Target, a tail fiber protein from Ermolyevavirinae (possibly a single domain of it): MKVNISGSWKNGVPWVNIGGTWRKGIATWVNISGTWKKMAYSINKIVFTQPIVDTSYAGAERYGTVDINKFTMTPSEYPCTGLKFYTWLKEWAPAPKDAWIDILVKDEEESLRLYNTLRAGKTGIILKGTGTTNAWFNSSNATFERFSASGDVRITPKDKAILFLFLKRNRGQTIEMTVNINE

Starting design, a 69-residue minibinder: MPGYSPEDEAARRRVLELLARLRREVRRDKGGPAAKAVAKEIWAVVDRIEDDRLYVRMIRGARDIIYPD

Computed backbone of the complex, before any changes:
């Protein structure tokens, strides 16, 4: 949400008091022709912080599926309940067959909003490691899918090797993933 | 752009040779022992590459051979 302070527009996060307790508002609603529409989250991005670990090595996979069941999220109120980095690499193969990121947002409206923002936006998803290997995915170099039954939003790099290399070189380390949710 | 280290440039040339061999072996017998041996050598060379863009280019080349869309 933008607020004007002394002639300058600033990003602001609304707070509401419920029963004597202040709570950070994460969404703004606006009425358009009798219909309430969610205008935007109070912030423009979500930051996920998580370790990259090799949690599975089944069959002939070399770096396996990176199953990240633990993460922290800023702001913590965003309705994401799951985050997975996936690669599929058979031991004999000189390249990953598949790679993607799943962001599970069970709230249907927020899942749709995330999906549409990622598809339309230029900024997308920024992956920062602890070293020099980073990655960036947006509509120019990735495709986006939404699975209505689960609410998953899937980001599939056009070049699987970019995500594979990021995960390989940050294995065992904490990374940050910044996702734009309002552009 | 050119400007890779001598080691990365040598790796690039070697991987390009190996990719040509991989294409032939995959056509002959995808997943067979010859293709697997070439794939193993590709990984050995690629694992030494320090430049991230070169790494990605080489692996993309291999992917296009074994998982054509």
């Amino acid at each position: 949400m933008k607020v004007n302070i002394s002639g300058s527009w600033k990003n602001g996060v609304p707070w509401v008091n419920i029963g004597g307790t202040w709570r950070k508002g994460i969404a703004t609603w606006v009425n358009i022709s009798g219909t309430w529409k969610k205008m935007a989250y109070s912030i423009n991005k979500i930051v996920f912080t998580q370790p990259i670990v090799d949690t599975s090595y089944a069959g002939a996979e070399r770096y396996g599926t990176v199953d990240i069941n633990k993460f922290t999220m800023t702001p913590s109120e965003y309705p994401c309940t799951g985050l997975k980095f996936y690669t599929w690499l058979k031991e004999w193969a000189p390249a990953p067959k598949d790679a993607w990121i799943d962001i599970l947002v069970k709230d249907e409206e927020e899942s749709l909003r995330l999906y549409n923002t990622l598809r339309a936006g230029k900024t997308g998803i920024i992956l920062k490691g602890t070293g020099t290997t980073n990655a960036w995915f947006n509509s120019s170099n990735a495709t986006f899918e939404r699975f209505s039954a689960s609410g998953d939003v899937r980001i599939t790099p056009k070049d699987k090797a970019i995500l594979f290399l990021f995960l390989k070189r940050n294995r065992g380390q904490t990374i940050e993933m910044t996702v734009n949710i309002n552009e | 752009m050119p400007g890779y280290s001598p080691e990365d440039e040598a790796a690039r040339r070697r991987v390009l040779e190996l990719l040509a061999r991989l294409r032939r072996e995959v056509r002959r017998d995808k997943g067979g022992p010859a293709a697997k041996a070439v794939a193993k050598e590709i990984w050995a060379v690629v694992d030494r590459i320090e430049d991230d863009r070169l790494y990605v280019r080489m692996i993309r080349g291999a992917r296009d051979i074994i998982y054509p869309d």

The site on the target comprised a loop from L89 to P96 with the flanking strand residues W88 and K97, the loop residues T132, T133 and D159, and a helical stretch from K160 to R169. The binder faced it with its second and third helices and nearby loops. Every structure and outcome here was computed by structure prediction, and none was measured.

The first variant changed A to I at position 39, in binder helix 2, where the alanine lay against target P94. The predicted effect was strongly negative. No reliable complex emerged, perhaps because a branched side chain needed more room than the target loop allowed.

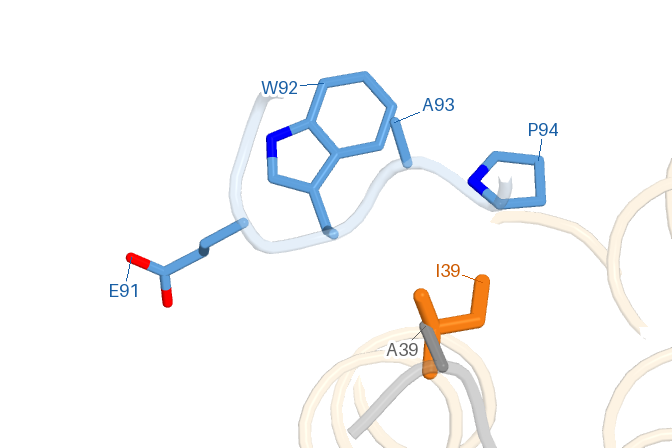
A to I at position 39 near target W92 and P94, with the old side chain in gray, the new one in orange and target residues in blue. Only one of the repeated predictions is pictured each time, with dashes for its possible hydrogen bonds; a bond that most other predictions lack is treated as absent in the text.

Further along helix 2, D47 formed a salt bridge with target K168. With D to T at position 47, the binder was predicted to bind far worse than the starting design. Its placement became uncertain, and the likely cost was the charge pair, which neutral threonine cannot form.

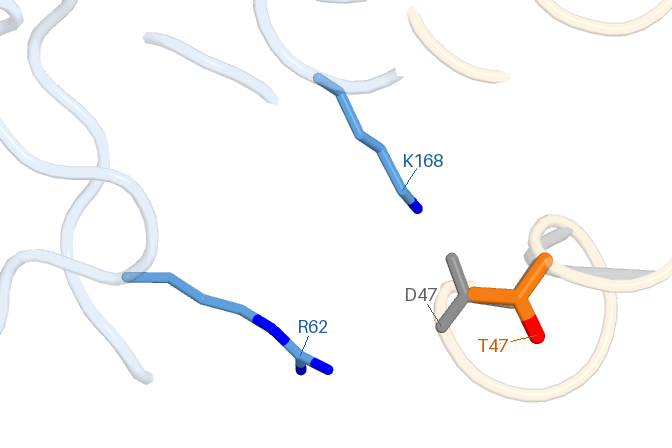
D to T at position 47, overlaid on the earlier design's pose, with target R62 and K168.

W to Y at position 43 replaced a helix 2 residue that touched target L89, P94 and F164 and hydrogen bonded to the backbone of A93. This variant was predicted to bind worse. The tyrosine kept P94 and made hydrogen bonds to target E61 and K168, but lost the other contacts, and binder R63 no longer rested against target K160. The new polar bonds apparently made up poorly for the reduced contact with the target loop.

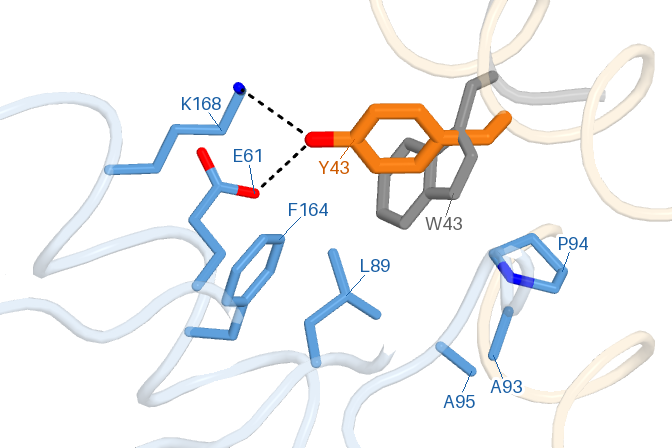
W to Y at position 43, with target E61, L89, A93, P94, F164 and K168.

In binder helix 3, R63 lay along target A95 and K160, despite sharing the lysine's charge, and hydrogen bonded to the backbone of P96 and K97. R to V at position 63 had a large negative predicted effect. The binder could not be placed with confidence, plausibly because valine has neither the reach nor the donors for those backbone bonds.

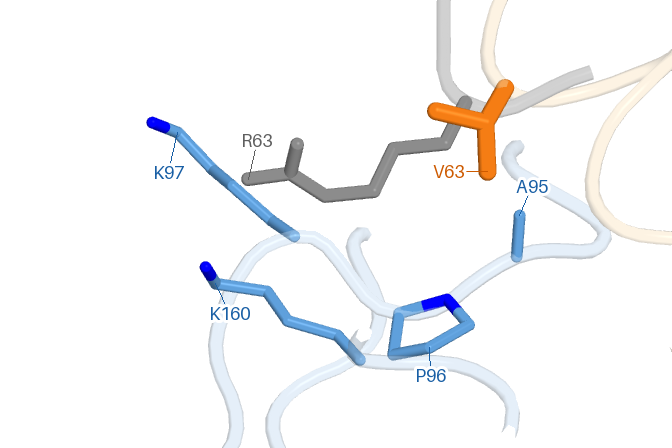
R to V at position 63, with target A95, P96, K97 and K160.

The next substitution was E to D at position 50, in the binder loop between helices 2 and 3, where the glutamate's backbone hydrogen bonded to target R169. The predicted effect was negative. Aspartate retained that bond and the charge, so the contacts did not explain the result.

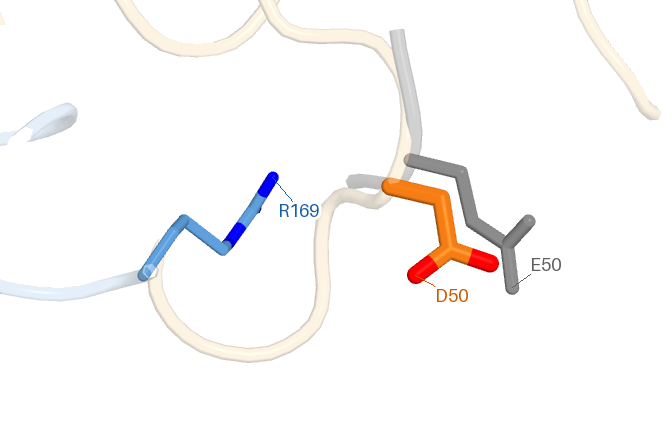
E to D at position 50, beside target R169.

I to K at position 59 altered a helix 3 residue nestled against target A95 and A161. The variant was predicted to bind much worse, and it gave no dependable arrangement of the two chains. Burying a charge between two alanines, close to target K160, was probably costly.

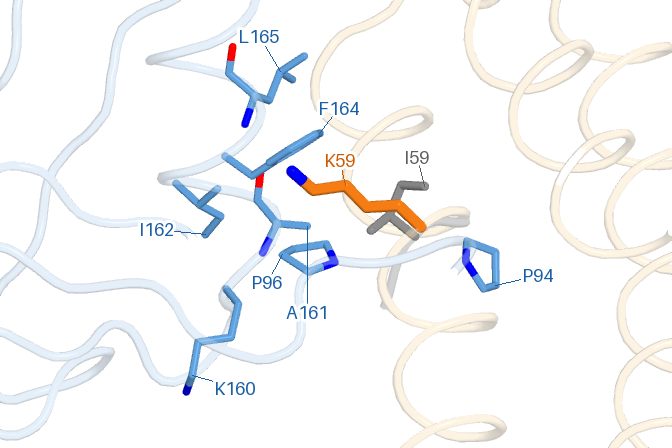
I to K at position 59, overlaid on the earlier design's pose, with target P94, K160, A161 and F164.

The neighboring binder residue, R60, lay against target D159 and formed a salt bridge with it. For R to L at position 60, the predicted effect was strongly negative. The modelled complex was unreliable, likely because leucine left the target's carboxylate without a polar partner.

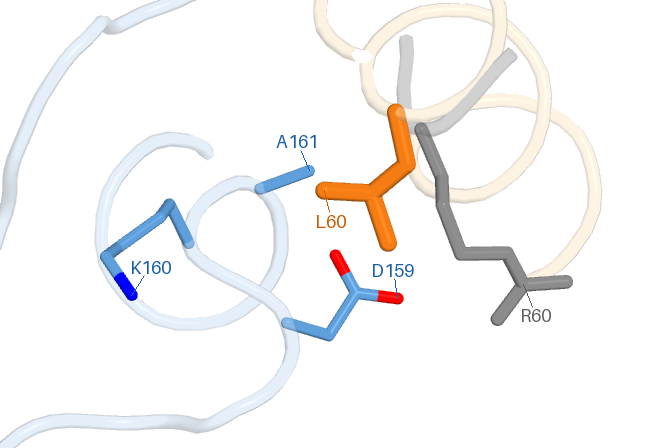
R to L at position 60, overlaid on the earlier design's pose, with target D159, K160 and A161.

Y67, in the binder's C-terminal loop, leaned on target K97. Y to E at position 67 gave a design predicted to bind far worse, with no well-defined position on the target. Although glutamate could in principle pair with the lysine, the broad ring of tyrosine seemed to matter more.

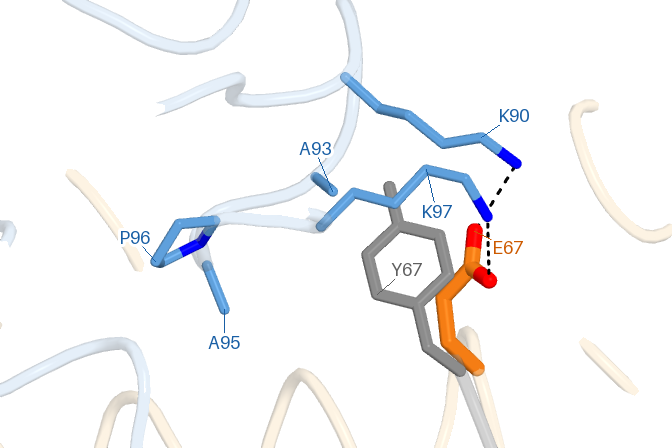
Y to E at position 67, with target K90, A95, P96 and K97.

R to D at position 63 reversed the charge of the binder residue that sat beside target A95 and K160 and bonded to the backbone of P96 and K97. The predicted effect was large and negative. Aspartate touched only A95. As with valine, removing the repulsion from K160 evidently counted for less than losing arginine's reach and hydrogen bonds.

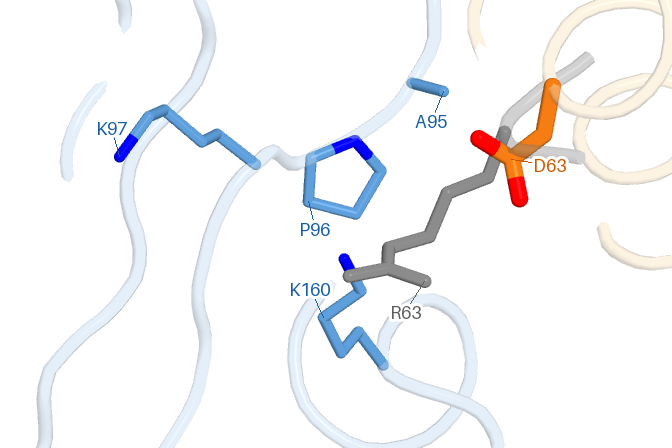
R to D at position 63, with target A95, P96, K97 and K160.

W to I at position 43 removed the binder ring that contacted target L89, P94 and F164, along with its bond to the A93 backbone. This variant was predicted to bind better and became the best design so far. Isoleucine lay against target W92, A93 and P94. Binder K40 gained contact with W92 and binder I59 with P94, while A39 lost P94. A compact, nonpolar side chain may have let the target loop settle against the binder in a way that neither aromatic residue allowed.

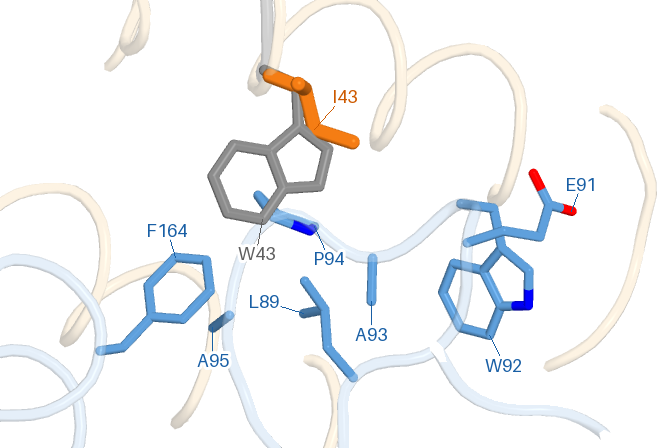
W to I at position 43, with target L89, W92, A93, P94 and F164.

With I43 carried forward, binder E50 only grazed target R169. E to N at position 50 was predicted to bind far worse than the best design so far. No trustworthy complex was obtained, a change that so light a contact did not account for.

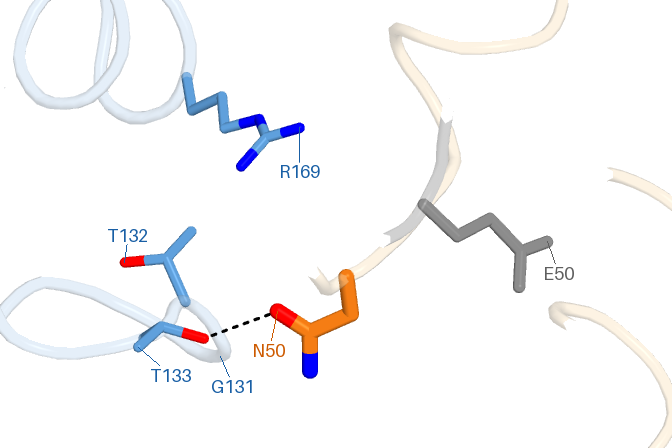
E to N at position 50, with target T132, T133 and R169.

E to R at position 50 put a positive charge at that same marginal contact with target R169. The predicted effect was neutral, and the glutamate was kept. Arginine likewise just brushed R169. Since both long side chains were tolerated and both shorter ones were not, length or an influence on the binder loop's shape may have mattered more than charge.

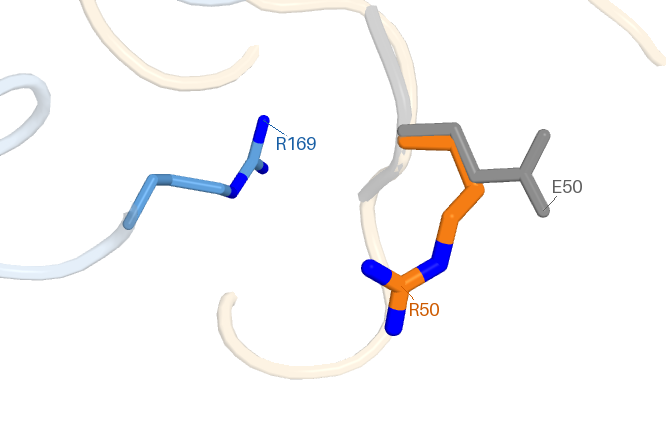
E to R at position 50, beside target R169.

In the same binder loop, I49 hydrogen bonded to target R169 through its backbone. I to W at position 49 had a strongly negative predicted effect and left the binding arrangement unresolved. Tryptophan has the same backbone groups, so its bulk may have disturbed the loop that presented them.

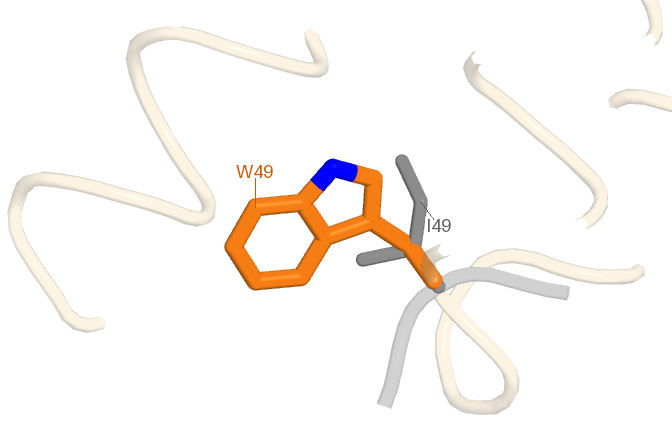
I to W at position 49, with no target residue near enough to be drawn.

Y to L at position 67 exchanged a binder ring that by then rested on both target P96 and K97. The variant was predicted to bind much worse, and the chains found no convincing fit. Taken with the glutamate result, this suggested that neither charge nor hydrophobicity alone replaced tyrosine's flat ring and hydroxyl.

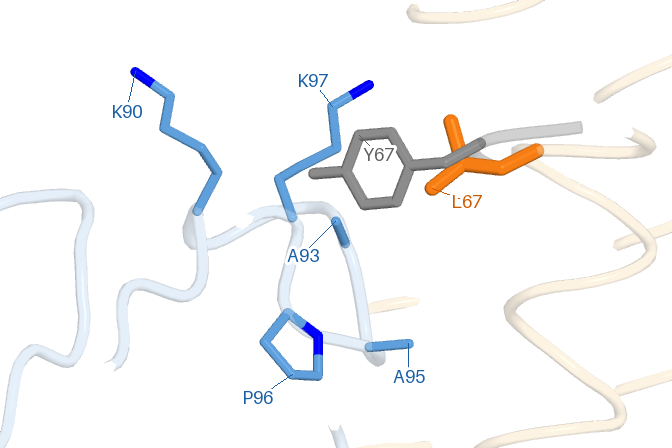
Y to L at position 67, with target K90, A95, P96 and K97.

R to N at position 60 changed the binder's salt-bridge partner for target D159. The predicted effect was positive, and this became the best design so far, carrying both I43 and N60. Asparagine hydrogen bonded to D159, while binder I59 lost its contact with target P94. Unlike leucine, the amide still gave D159 a polar partner, and it may have improved on arginine by placing less positive charge near target K160.

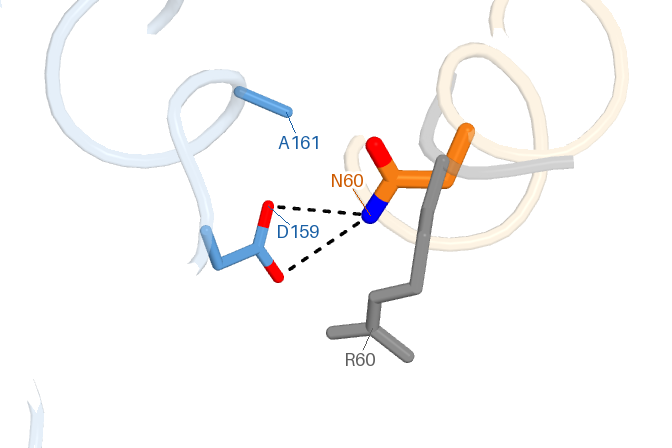
R to N at position 60, with target D159 and A161.

I to L at position 66 reshaped a helix 3 side chain that met target W92, A93 and P94. The binder was predicted to bind far worse, and its location on the target was uncertain. The two residues are isomers, so the position of the branch probably mattered for fitting this loop.

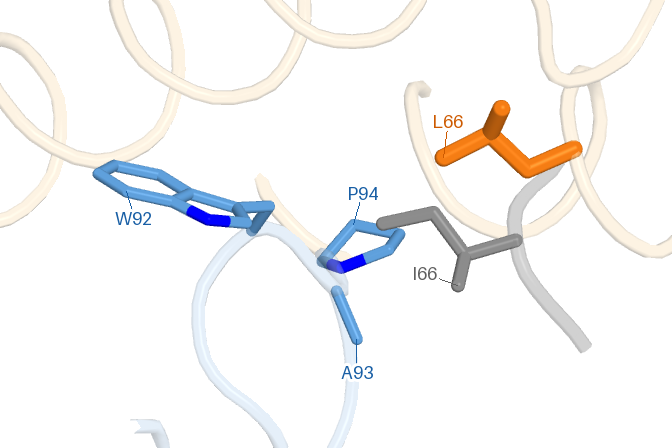
I to L at position 66, with target W92, A93 and P94.

The best design overall combined W to I at position 43 with R to N at position 60. It was predicted to bind far better than the starting design, with a confidently modelled interface.

Final design: MPGYSPEDEAARRRVLELLARLRREVRRDKGGPAAKAVAKEIIAVVDRIEDDRLYVRMINGARDIIYPD

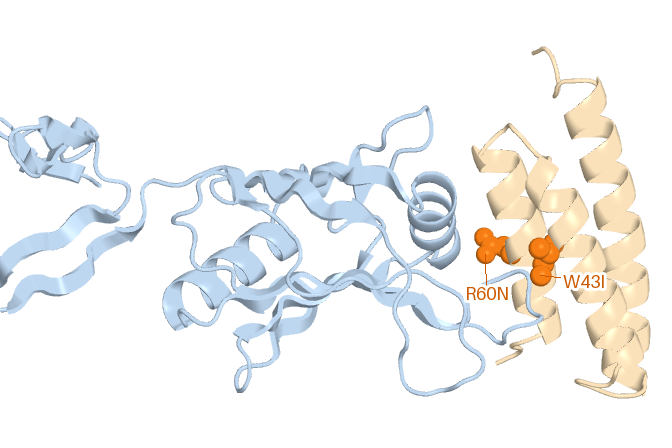
The whole final complex, with the target in pale blue, the binder in pale orange and the side chains that differ from the start as orange spheres.

For this target, the predictions favored a closely fitted, nonpolar surface against the W92 to A95 loop: small alanine at binder position 39, isoleucine rather than an aromatic at 43, and isoleucine at 59 and 66, with I59 also reaching target A161 and F164. Around that core they favored an acid at 47 for target K168, a short polar amide at 60 for D159, and arginine at 63 for the backbone of P96 and K97. Tyrosine was preferred at 67, where in the final design it covered target P96 and K97 and hydrogen bonded to the backbone of K90 and A95. The binder loop that bonded to target R169 fared best with isoleucine at 49 and a long side chain of either charge at 50. Binder D52, Y55 and V56 also contacted the target helix, with D52 bonding to T133 and R169, but they were never varied.

The predictions disfavored added bulk at 39 or 49, a charge at 59, leucine at 60 or 66, shorter side chains at 50 or 63, and loss of the acid at 47 or the tyrosine at 67.